# A minibinder against the helices and edge strand of an ArsR family regulator

The starting design is a 72-residue minibinder that sits across a helical surface and an exposed β-strand of its target, an ArsR family transcriptional regulator from Nitrososphaerota.

Target sequence: MLLQANAVFERMQENILSDEITRLFKEKDFIELNECWLLINHRETMKRILRCYGDQVKREILTTVSETPMTISKIIEKTGFPTSTIYREVDELVADGLLFRSGYSKSAKKTAVKLMALIQNMKVEIDGNHISVLVKTNNAYNDVFGI

Starting binder: DDKKFDRRLSRVLKLALKALDLYEAGDPRVKKVLKKARKAIKRLSQAGKRGGKYARLFSVGADALAAKVAQQ

Co-folded model of the target and the binder:
Amino acid sequence: MLLQANAVFERMQENILSDEITRLFKEKDFIELNECWLLINHRETMKRILRCYGDQVKREILTTVSETPMTISKIIEKTGFPTSTIYREVDELVADGLLFRSGYSKSAKKTAVKLMALIQNMKVEIDGNHISVLVKTNNAYNDVFGI
Amino acid sequence: DDKKFDRRLSRVLKLALKALDLYEAGDPRVKKVLKKARKAIKRLSQAGKRGGKYARLFSVGADALAAKVAQQ
């Protein structure tokens, strides 16, 4: 459990990721369940996830790159949102740790970073007075974990 | 495409966030917000479309044990 989380942190550092996501995993505010599902215990992490996915623009971006990493220009093309909007929202999502750099696209003139969502699937449950957020990390993370 | 589902999903997630904030503050309004969230979840489940990308990514439930539905 802890070793798998540390492996994720080490590889995310390689992607020039936000220190925020690294800190959240070090605080161990999740419980690994069977089948690669994590129960998020940390209130600020839960709120960050709900806030980002509750925002329509952020949710569209995250959903667009949930299975396939894409450059910002491809995200603009796929979502149809204005360029300035996508740059701002992507920057916020990377800072929040919900987007990570997953490869790059190279053309004759330029190299562009591809982005991918950390979360593949999400469950939100309300049971009495309790709210539970469960996440399944992207398959790229599963490959890193050796799964 | 699934604009109704998308709007209802946004409402559920925003109500959940508000409930977490109120709970953390010890604010008694949390009970009313959770009631609204449960109603919003019922409306989300009544949305006519299935199989959209959001339906594959999200499972939202009220007064239920952890469900396997969103895994499939």
């Amino acid at each position: 459990m802890l070793l798998q989380a540390n492996a994720v942190f080490e590889r995310m550092q390689e992607n020039i990721l936000s220190d925020e996501i690294t800190r959240l995993f070090k605080e161990k505010d999740f419980i690994e369940l069977n089948e690669c599902w994590l129960l998020i215990n940390h209130r600020e992490t839960m709120k960050r996830i709900l806030r980002c996915y509750g925002d329509q623009v952020k949710r569209e971006i995250l959903t667009t790159v949930s299975e396939t990493p894409m450059t910002i220009s491809k995200i603009i093309e796929k979502t149809g949102f204005p360029t300035s909007t996508i740059y701002r929202e992507v920057d916020e999502l990377v800072a929040d740790g919900l987007l990570f750099r997953s490869g790059y696209s190279k053309s004759a003139k330029k190299t562009a970073v591809k982005l991918m969502a950390l979360i593949q699937n999400m469950k939100v449950e309300i049971d009495g007075n309790h709210i539970s957020v469960l996440v399944k990390t992207n398959n790229a993370y599963n490959d890193v974990f050796g799964i | 495409d699934d604009k109704k589902f998308d709007r209802r999903l946004s409402r559920v997630l925003k109500l959940a966030l508000k409930a977490l904030d109120l709970y953390e503050a010890g604010d008694p309004r949390v009970k009313k917000v959770l009631k609204k969230a449960r109603k919003a979840i019922k409306r989300l489940s009544q949305a006519g479309k299935r199989g959209g990308k959001y339906a594959r990514l999200f499972s939202v439930g009220a007064d239920a044990l952890a469900a396997k539905v969103a895994q499939q």

No affinity was measured here: the structures and the outcomes are all computed predictions.

The binder's helix 1 lays Leu13, Leu17 and Leu20 along the target's helices, flanked by polar contacts to target Arg59 at one end and Lys47 at the other. Binder residues 57 to 61 pair through their backbone with the target strand from Met122 to Ile126. Helix 2 covers the end of that strand, and helix 3 approaches target Thr63 and Glu67.

All mutations are in the binder, and each design is made from, and compared with, the best design so far.

## Around the rim of the interface

The first design combines Leu34→Phe with Leu57→Ile, and predicted binding is about unchanged. Phe34 keeps the leucine's contacts with target Asn129 and Ile131 and also reaches Ile126 and His130, without evident benefit. Ile57 does what leucine did, resting on target Thr63 and pairing its backbone with Met122. Neither mutation is kept.

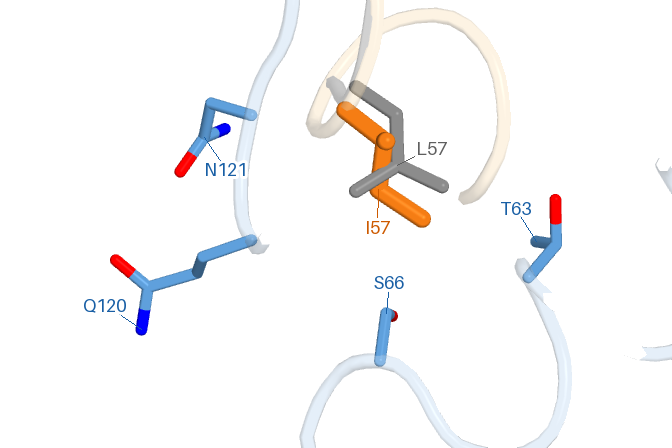
Leu57→Ile near target Thr63, Ser66, Gln120 and Asn121, with the old side chain gray, the new one orange and target residues blue. Throughout, dashed lines are the polar contacts of just the one model drawn; the description keeps to bonds found in a majority of the models.

With Leu17→Trp and Asp63→Arg, the design scores level with the start, which stays in place. Tryptophan covers the same target residues as leucine, Lys47, Leu50 and Arg51, and adds a hydrogen bond to the Lys47 backbone. This site evidently has room for a large ring. Binder position 63 only grazes the target in either form.

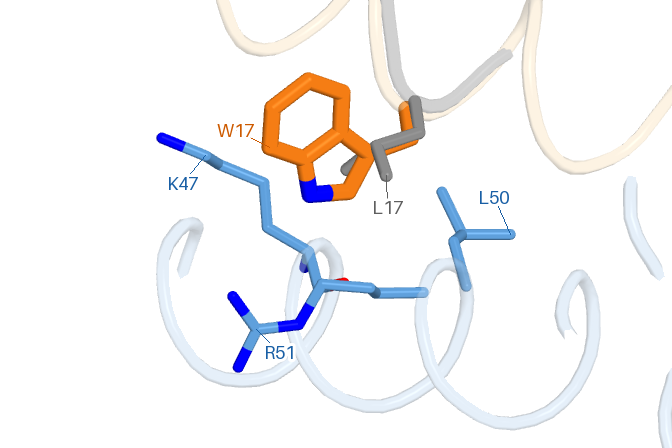
Leu17→Trp beside target Lys47, Leu50 and Arg51.

Ile41→Val with Ala67→Glu has an essentially neutral predicted effect and is set aside. The shorter valine nearly loses touch with target Ile126, but binder Ala37 now meets that residue, perhaps compensating. Glu67 in the binder, like the alanine before it, finds no lasting partner.

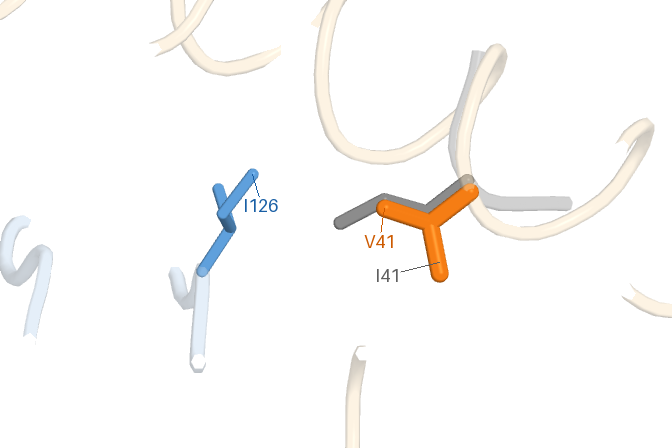
Ile41→Val next to target Ile126.

Glu24→Trp and Ala67→Val also leave the prediction about where it was, and are dropped. Binder Glu24 forms a salt bridge with target Lys47 but lies near the like charge of Glu44. Tryptophan gives up both attraction and repulsion to lean on target Arg43, plausibly an even trade. Val67 stays clear of the target.

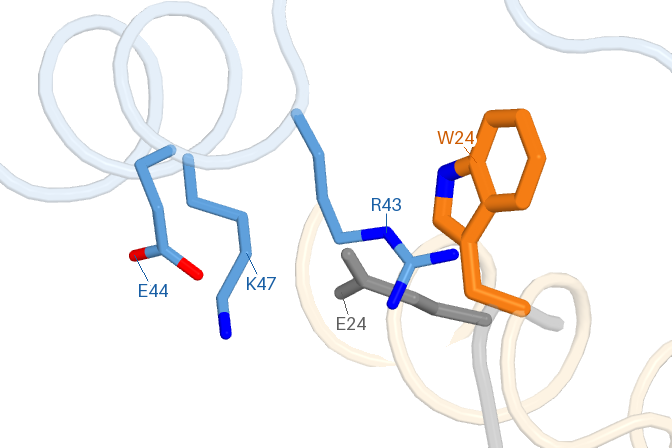
Glu24→Trp among target Arg43, Glu44 and Lys47.

The design carrying Tyr23→Gln and Leu57→Lys is predicted to bind better. Where tyrosine simply lay against target Arg43, glutamine hydrogen-bonds to it and to the backbone of Asn129. Lys57 retains the Thr63 contact and backbone pairing, while its amino group adds a hydrogen bond to target Ser66 and a salt bridge to Glu67, which binder Arg56 releases. Both mutations bring polar groups to polar partners, so either could explain the gain. This becomes the best design so far.

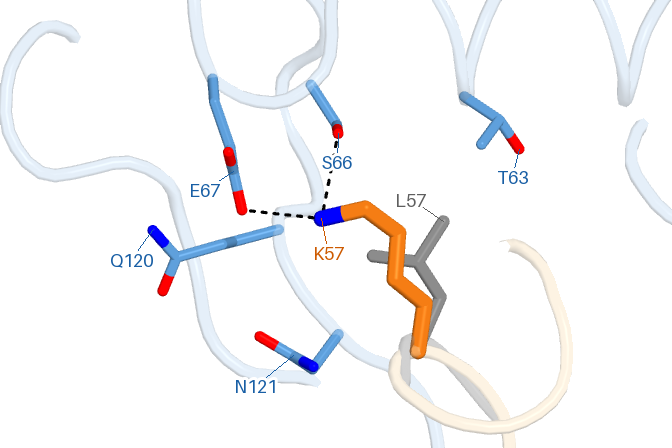
Leu57→Lys with target Thr63, Ser66, Glu67, Gln120 and Asn121.

## Helix 1 and the target's helical face

For Asp6→Ser with Ala67→Phe, predicted binding hardly moves. Serine gives up the aspartate's salt bridge to target Arg59 and its contact with Gln56, but still hydrogen-bonds to Arg59. Phe67 reaches target Lys123 and Glu125, which alanine did not. The loss and the gain may cancel, or both may be minor. The pair is not adopted.

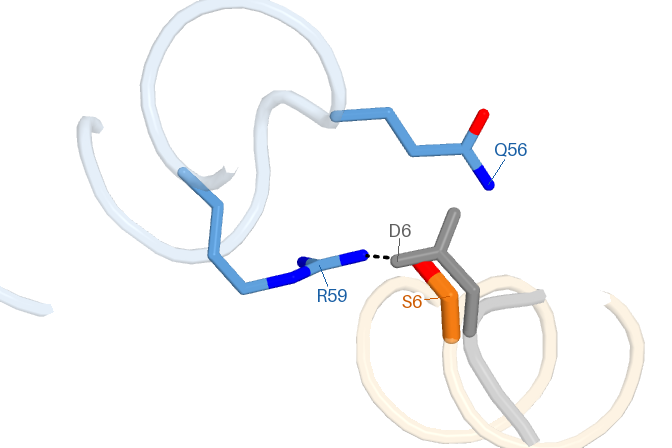
Asp6→Ser near target Gln56 and Arg59.

Asp6→Gln, Leu13→Ser, Leu17→Glu and Leu20→Gln together score far below the best design so far. The model cannot place this binder reliably, so only the old contacts offer clues. Leu13 lay against target Tyr53, Gly54 and Met122, Leu17 against Lys47, Leu50 and Arg51, and Leu20 against Met46, Lys47 and Ile131. Making all three polar probably removes the helix's hydrophobic grip. The design is discarded.

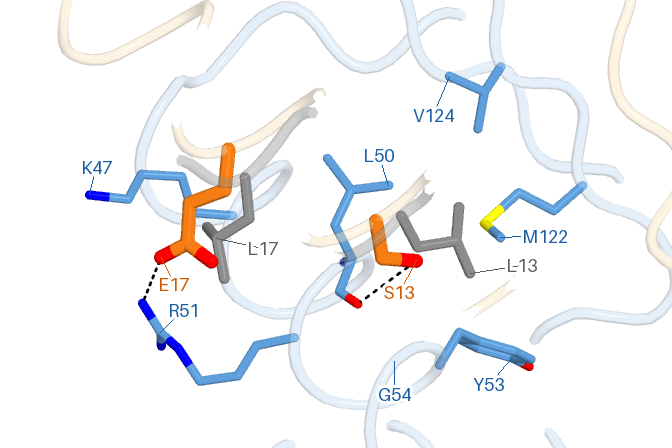
Leu13→Ser and Leu17→Glu facing target Lys47, Leu50, Arg51, Tyr53, Gly54, Met122 and Val124.

Next come Asp6→Glu, Ser10→Glu, Leu13→Gly and Gly61→Val, whose predicted effect is strongly negative. Glu10 forms a salt bridge with target Arg59, but Glu6 loses its own and sits near the like-charged target Glu60. Gly13 has no side chain to fill the leucine's place. Val61 lacks the glycine's backbone bonds to target Val124 and Ile126. With both helix packing and strand pairing disturbed, no single mutation can be blamed, and none is kept.

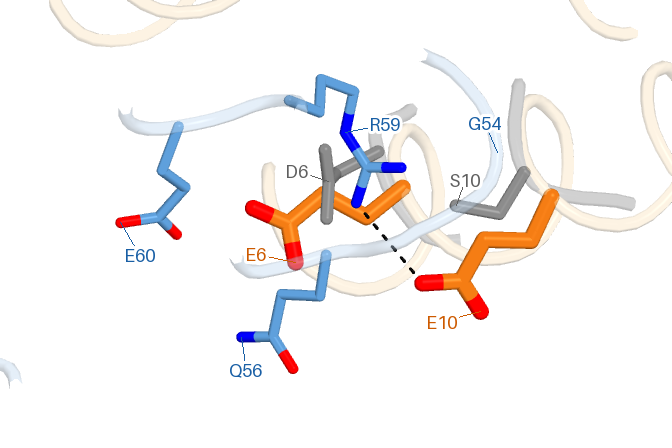
Asp6→Glu and Ser10→Glu near target Gly54, Gln56, Arg59 and Glu60.

A design with Leu17→Gln and Ile41→Met is predicted to bind worse and is rejected. Glutamine touches target Arg51 and hydrogen-bonds to its backbone, but loses Lys47 and Leu50. Met41 still meets target Ile126. The lost nonpolar coverage at position 17 is the likelier cause, since tryptophan preserved it and was tolerated, though the methionine may contribute.

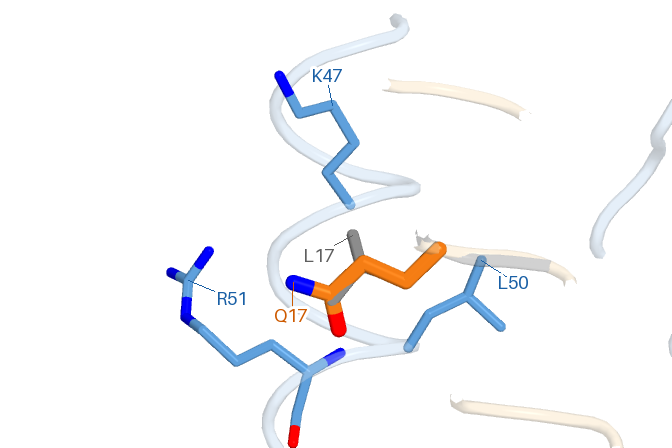
Leu17→Gln beside target Lys47, Leu50 and Arg51.

The combination of Leu13→Arg, Leu17→Phe, Glu24→Val and Ala37→Gly scores far lower, yields no trustworthy binding arrangement and is dropped. Arg13 is the main suspect, because it puts a long, charged side chain where leucine nestled against target Tyr53 and Met122. Phe17 seems less likely, given the result with tryptophan. Val24 also removes the salt bridge to target Lys47, and Gly37 may loosen helix 2.

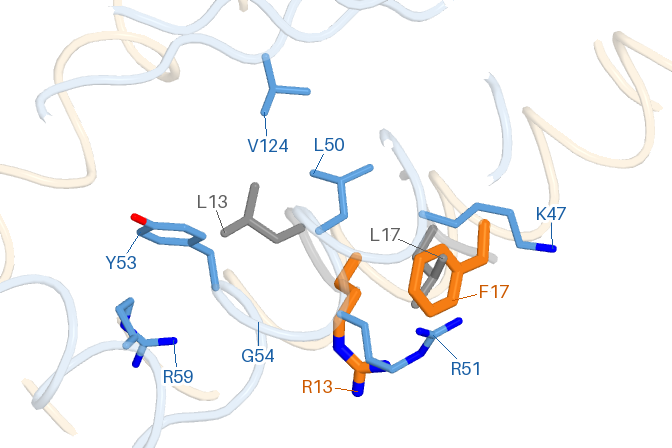
Leu13→Arg and Leu17→Phe with target Lys47, Leu50, Arg51, Tyr53, Gly54, Arg59 and Val124.

Asp6→Thr, Ala16→Arg, Leu20→Gln and Lys57→Tyr give a design predicted to bind much worse, again with an uncertain placement. Arginine may crowd the spot where the small Ala16 met target Leu50. Gln20 weakens the helix's nonpolar face, and Tyr57 cannot form the lysine's salt bridge to target Glu67. These explanations cannot be separated, and all four mutations are left behind.

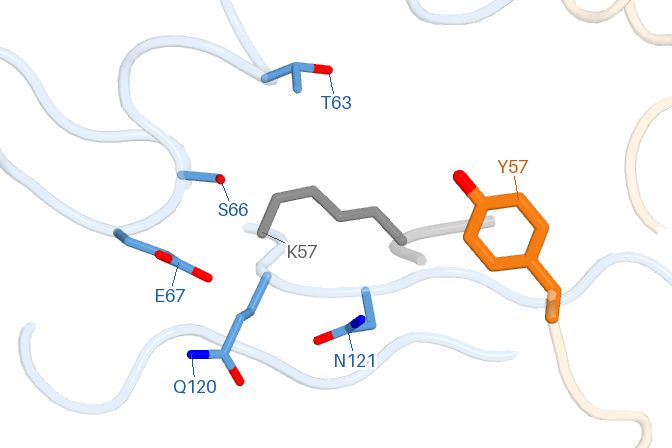
Lys57→Tyr, with the variant laid onto the earlier design's pose, near target Thr63, Ser66, Glu67, Gln120 and Asn121.

## Where the helices meet the strand

With Asp6→Ser, Glu24→Asp, Arg50→Lys and Phe58→Tyr, the predicted effect is positive. Tyr58 keeps the phenylalanine's seat among target Tyr53, Arg59 and Met122, and its hydroxyl adds a hydrogen bond to Thr63. Asp24 forms salt bridges with both target Arg43 and Lys47, although Glu44 remains close. Ser6 hydrogen-bonds to target Arg59, as it did in an earlier neutral design, and binder position 50 stays off the interface. The new polar contacts are plausible sources of the gain, and all four mutations carry forward.

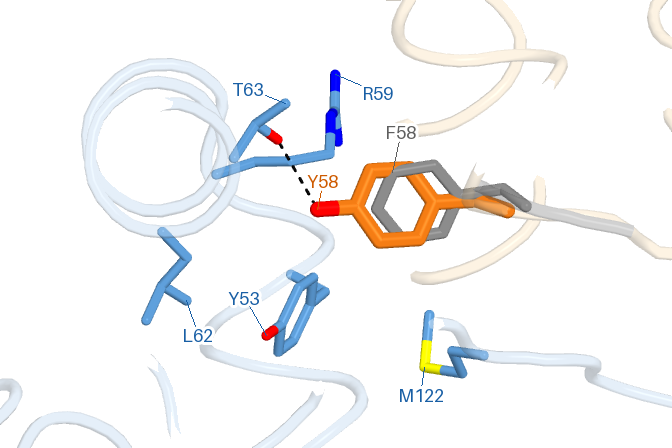
Phe58→Tyr among target Tyr53, Arg59, Leu62, Thr63 and Met122.

Leu9→Ala, Leu13→Ile, Tyr54→Leu and Leu65→Glu score below this new best design and are not retained. Ala9 no longer reaches target Arg59. Ile13 keeps most of the leucine's neighbors, exchanging target Val124 for Leu50. Leu54 loses the hydrogen bond to target Glu60 and only brushes Thr63, while Glu65 gives up contacts with target Leu33 and Leu134. Several modest losses may add up here.

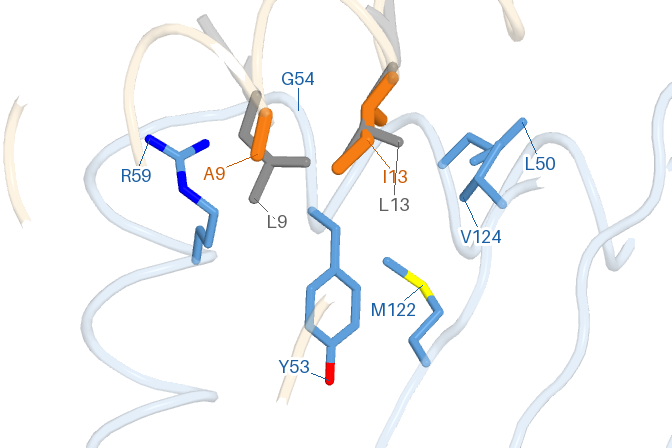
Leu13→Ile and Leu9→Ala with target Leu50, Tyr53, Gly54, Arg59, Met122 and Val124.

Asp24→Glu with Arg38→Gln makes no appreciable difference to the prediction, so Asp24 and Arg38 stay. Glutamate keeps the salt bridge to target Lys47 but merely rests against Arg43. Gln38 hydrogen-bonds to the target backbone at Ile126 instead of Gly128. Either acid seems to serve at position 24, which hints that Tyr58 mattered more in the earlier gain, without proving it.

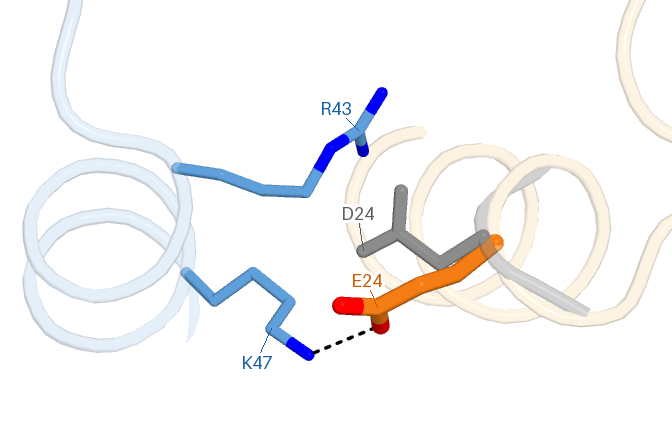
Asp24→Glu near target Arg43 and Lys47.

## The paired strand and its surroundings

The design with Gly61→Lys and Ala67→Phe scores above the best design so far and replaces it. Lys61 preserves the backbone bonds to target Val124 and Ile126, so this position need not be glycine. Phe67 now lies against target Glu125, and binder Asp63 gains a backbone bond to Ile126, extending the pairing. Lysine favors strand geometry more than glycine does and may steady this segment. Phe67 brought no net gain alongside Ser6 earlier, but neither mutation is tested alone.

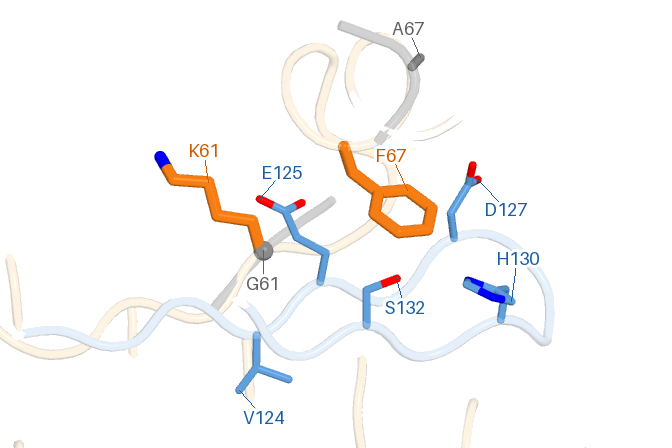
Gly61→Lys and Ala67→Phe near target Val124, Glu125, Asp127, His130 and Ser132.

For Ser59→Gly with Ala64→Gly, the predicted effect is negative. Gly59 keeps the backbone bonds to target Met122 and Val124, and binder position 64 has no steady partner before or after. These contacts do not explain the decline. Neighboring binder Val60 does lose touch with target Val124, and the extra glycines may make the segment too flexible. Both are discarded.

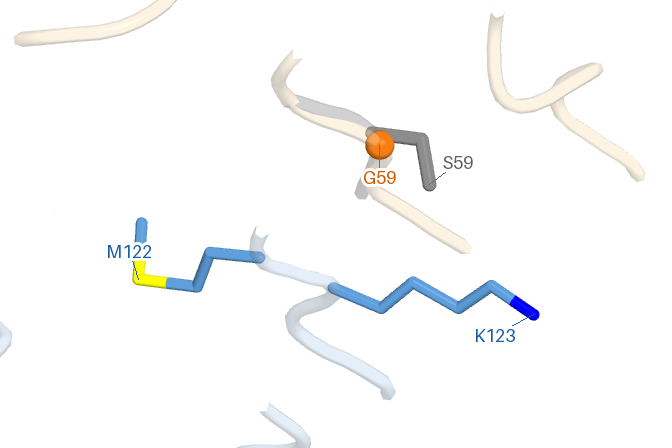
Ser59→Gly opposite target Met122 and Lys123.

Arg38→Ile and Asp63→Pro score about the same as the best design so far, which stands. Ile38 loses the hydrogen bond to the backbone of target Gly128. Proline, lacking a backbone NH, gives up the bonds to target Ile126 and Gly128, but also removes a negative charge near Asp127. That relief may offset the losses, or this end of the pairing may contribute little.

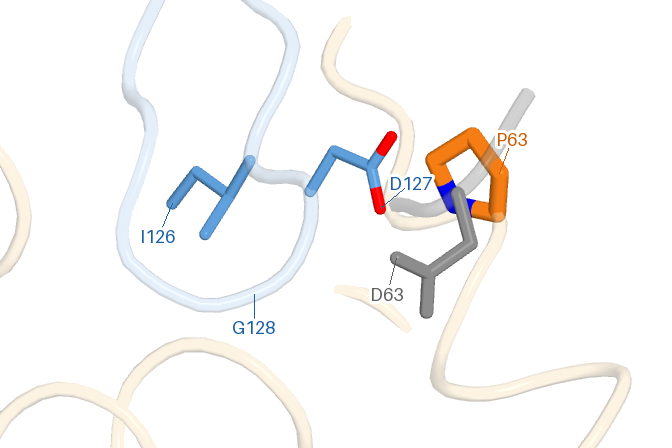
Asp63→Pro beside target Ile126, Asp127 and Gly128.

Arg7→Phe, Tyr54→Ala, Phe67→His and Lys68→Tyr leave predicted binding roughly unchanged and are not taken up. None of the new residues holds a contact with the target. Gone are a glancing touch on target Gln56, packing against Thr63 and Glu125, and a salt bridge to Asp127. These contacts appear dispensable, which also argues against binder position 54 alone causing the earlier decline with Leu54.

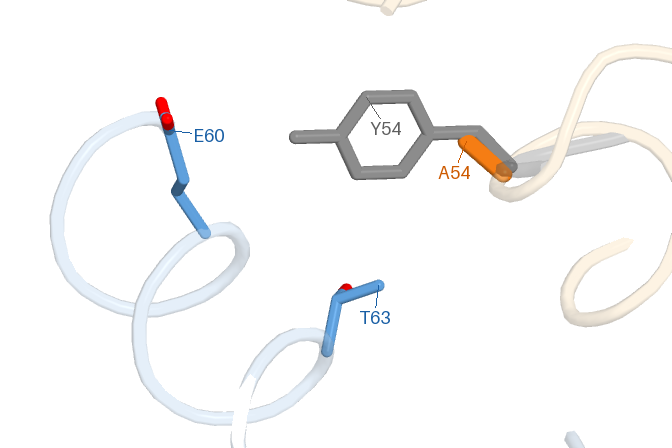
Tyr54→Ala near target Glu60 and Thr63.

With Lys14→Ser and Ile41→Tyr, the design is predicted to bind worse, and neither is kept. Lys14 only skimmed target Gly54, and serine makes no contact. Tyr41 loses the isoleucine's hold on target Ile126, as does binder Leu34. The ring may fit poorly here and shift helix 2, although the serine's share is unknown.

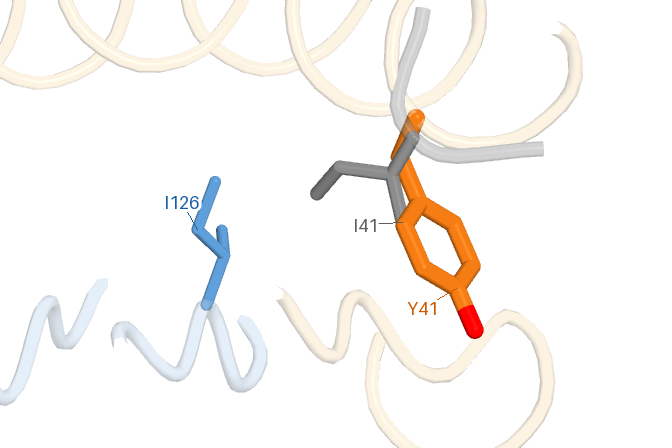
Ile41→Tyr next to target Ile126.

## What this target wants from a binder

The best design overall carries Asp6→Ser, Tyr23→Gln, Glu24→Asp, Arg50→Lys, Leu57→Lys, Phe58→Tyr, Gly61→Lys and Ala67→Phe. It is predicted to bind far better than the start, with a confidently modelled interface.

Final binder: DDKKFSRRLSRVLKLALKALDLQDAGDPRVKKVLKKARKAIKRLSQAGKKGGKYARKYSVKADALAFKVAQQ

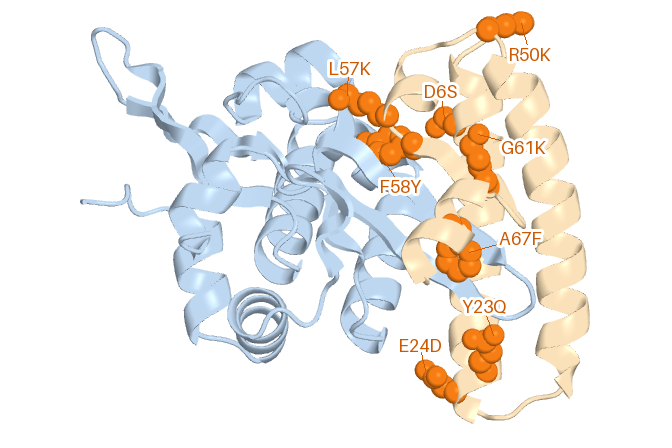
The whole final complex, with the target pale blue, the binder pale orange and side chains that differ from the start as orange spheres.

The predictions favor a hydrophobic face on helix 1, with leucines at binder positions 13, 17 and 20 covering the target from Met46 to Gly54, along with Met122 and Ile131. Position 17 also accepts tryptophan. They favor intact backbone pairing from binder residues 57 to 61 with target Met122, Val124 and Ile126, and a compact branched side chain, isoleucine or valine, at binder position 41.

Around this core, the favored designs have polar groups that reach specific target partners: Gln23 to Arg43 and Asn129, an acid at 24 to Lys47, Lys57 to Ser66 and Glu67, and the Tyr58 hydroxyl to Thr63. Lys61 and Phe67 are favored as a pair, while binder positions 38, 54, 63, 67 and 68 tolerate substitution.

Because mutations came in groups, the warnings are inferences too. The predictions argue against polar residues or glycine in place of the helix 1 leucines, arginine at 16, tyrosine at 41, and added glycines in and just after the binder's strand.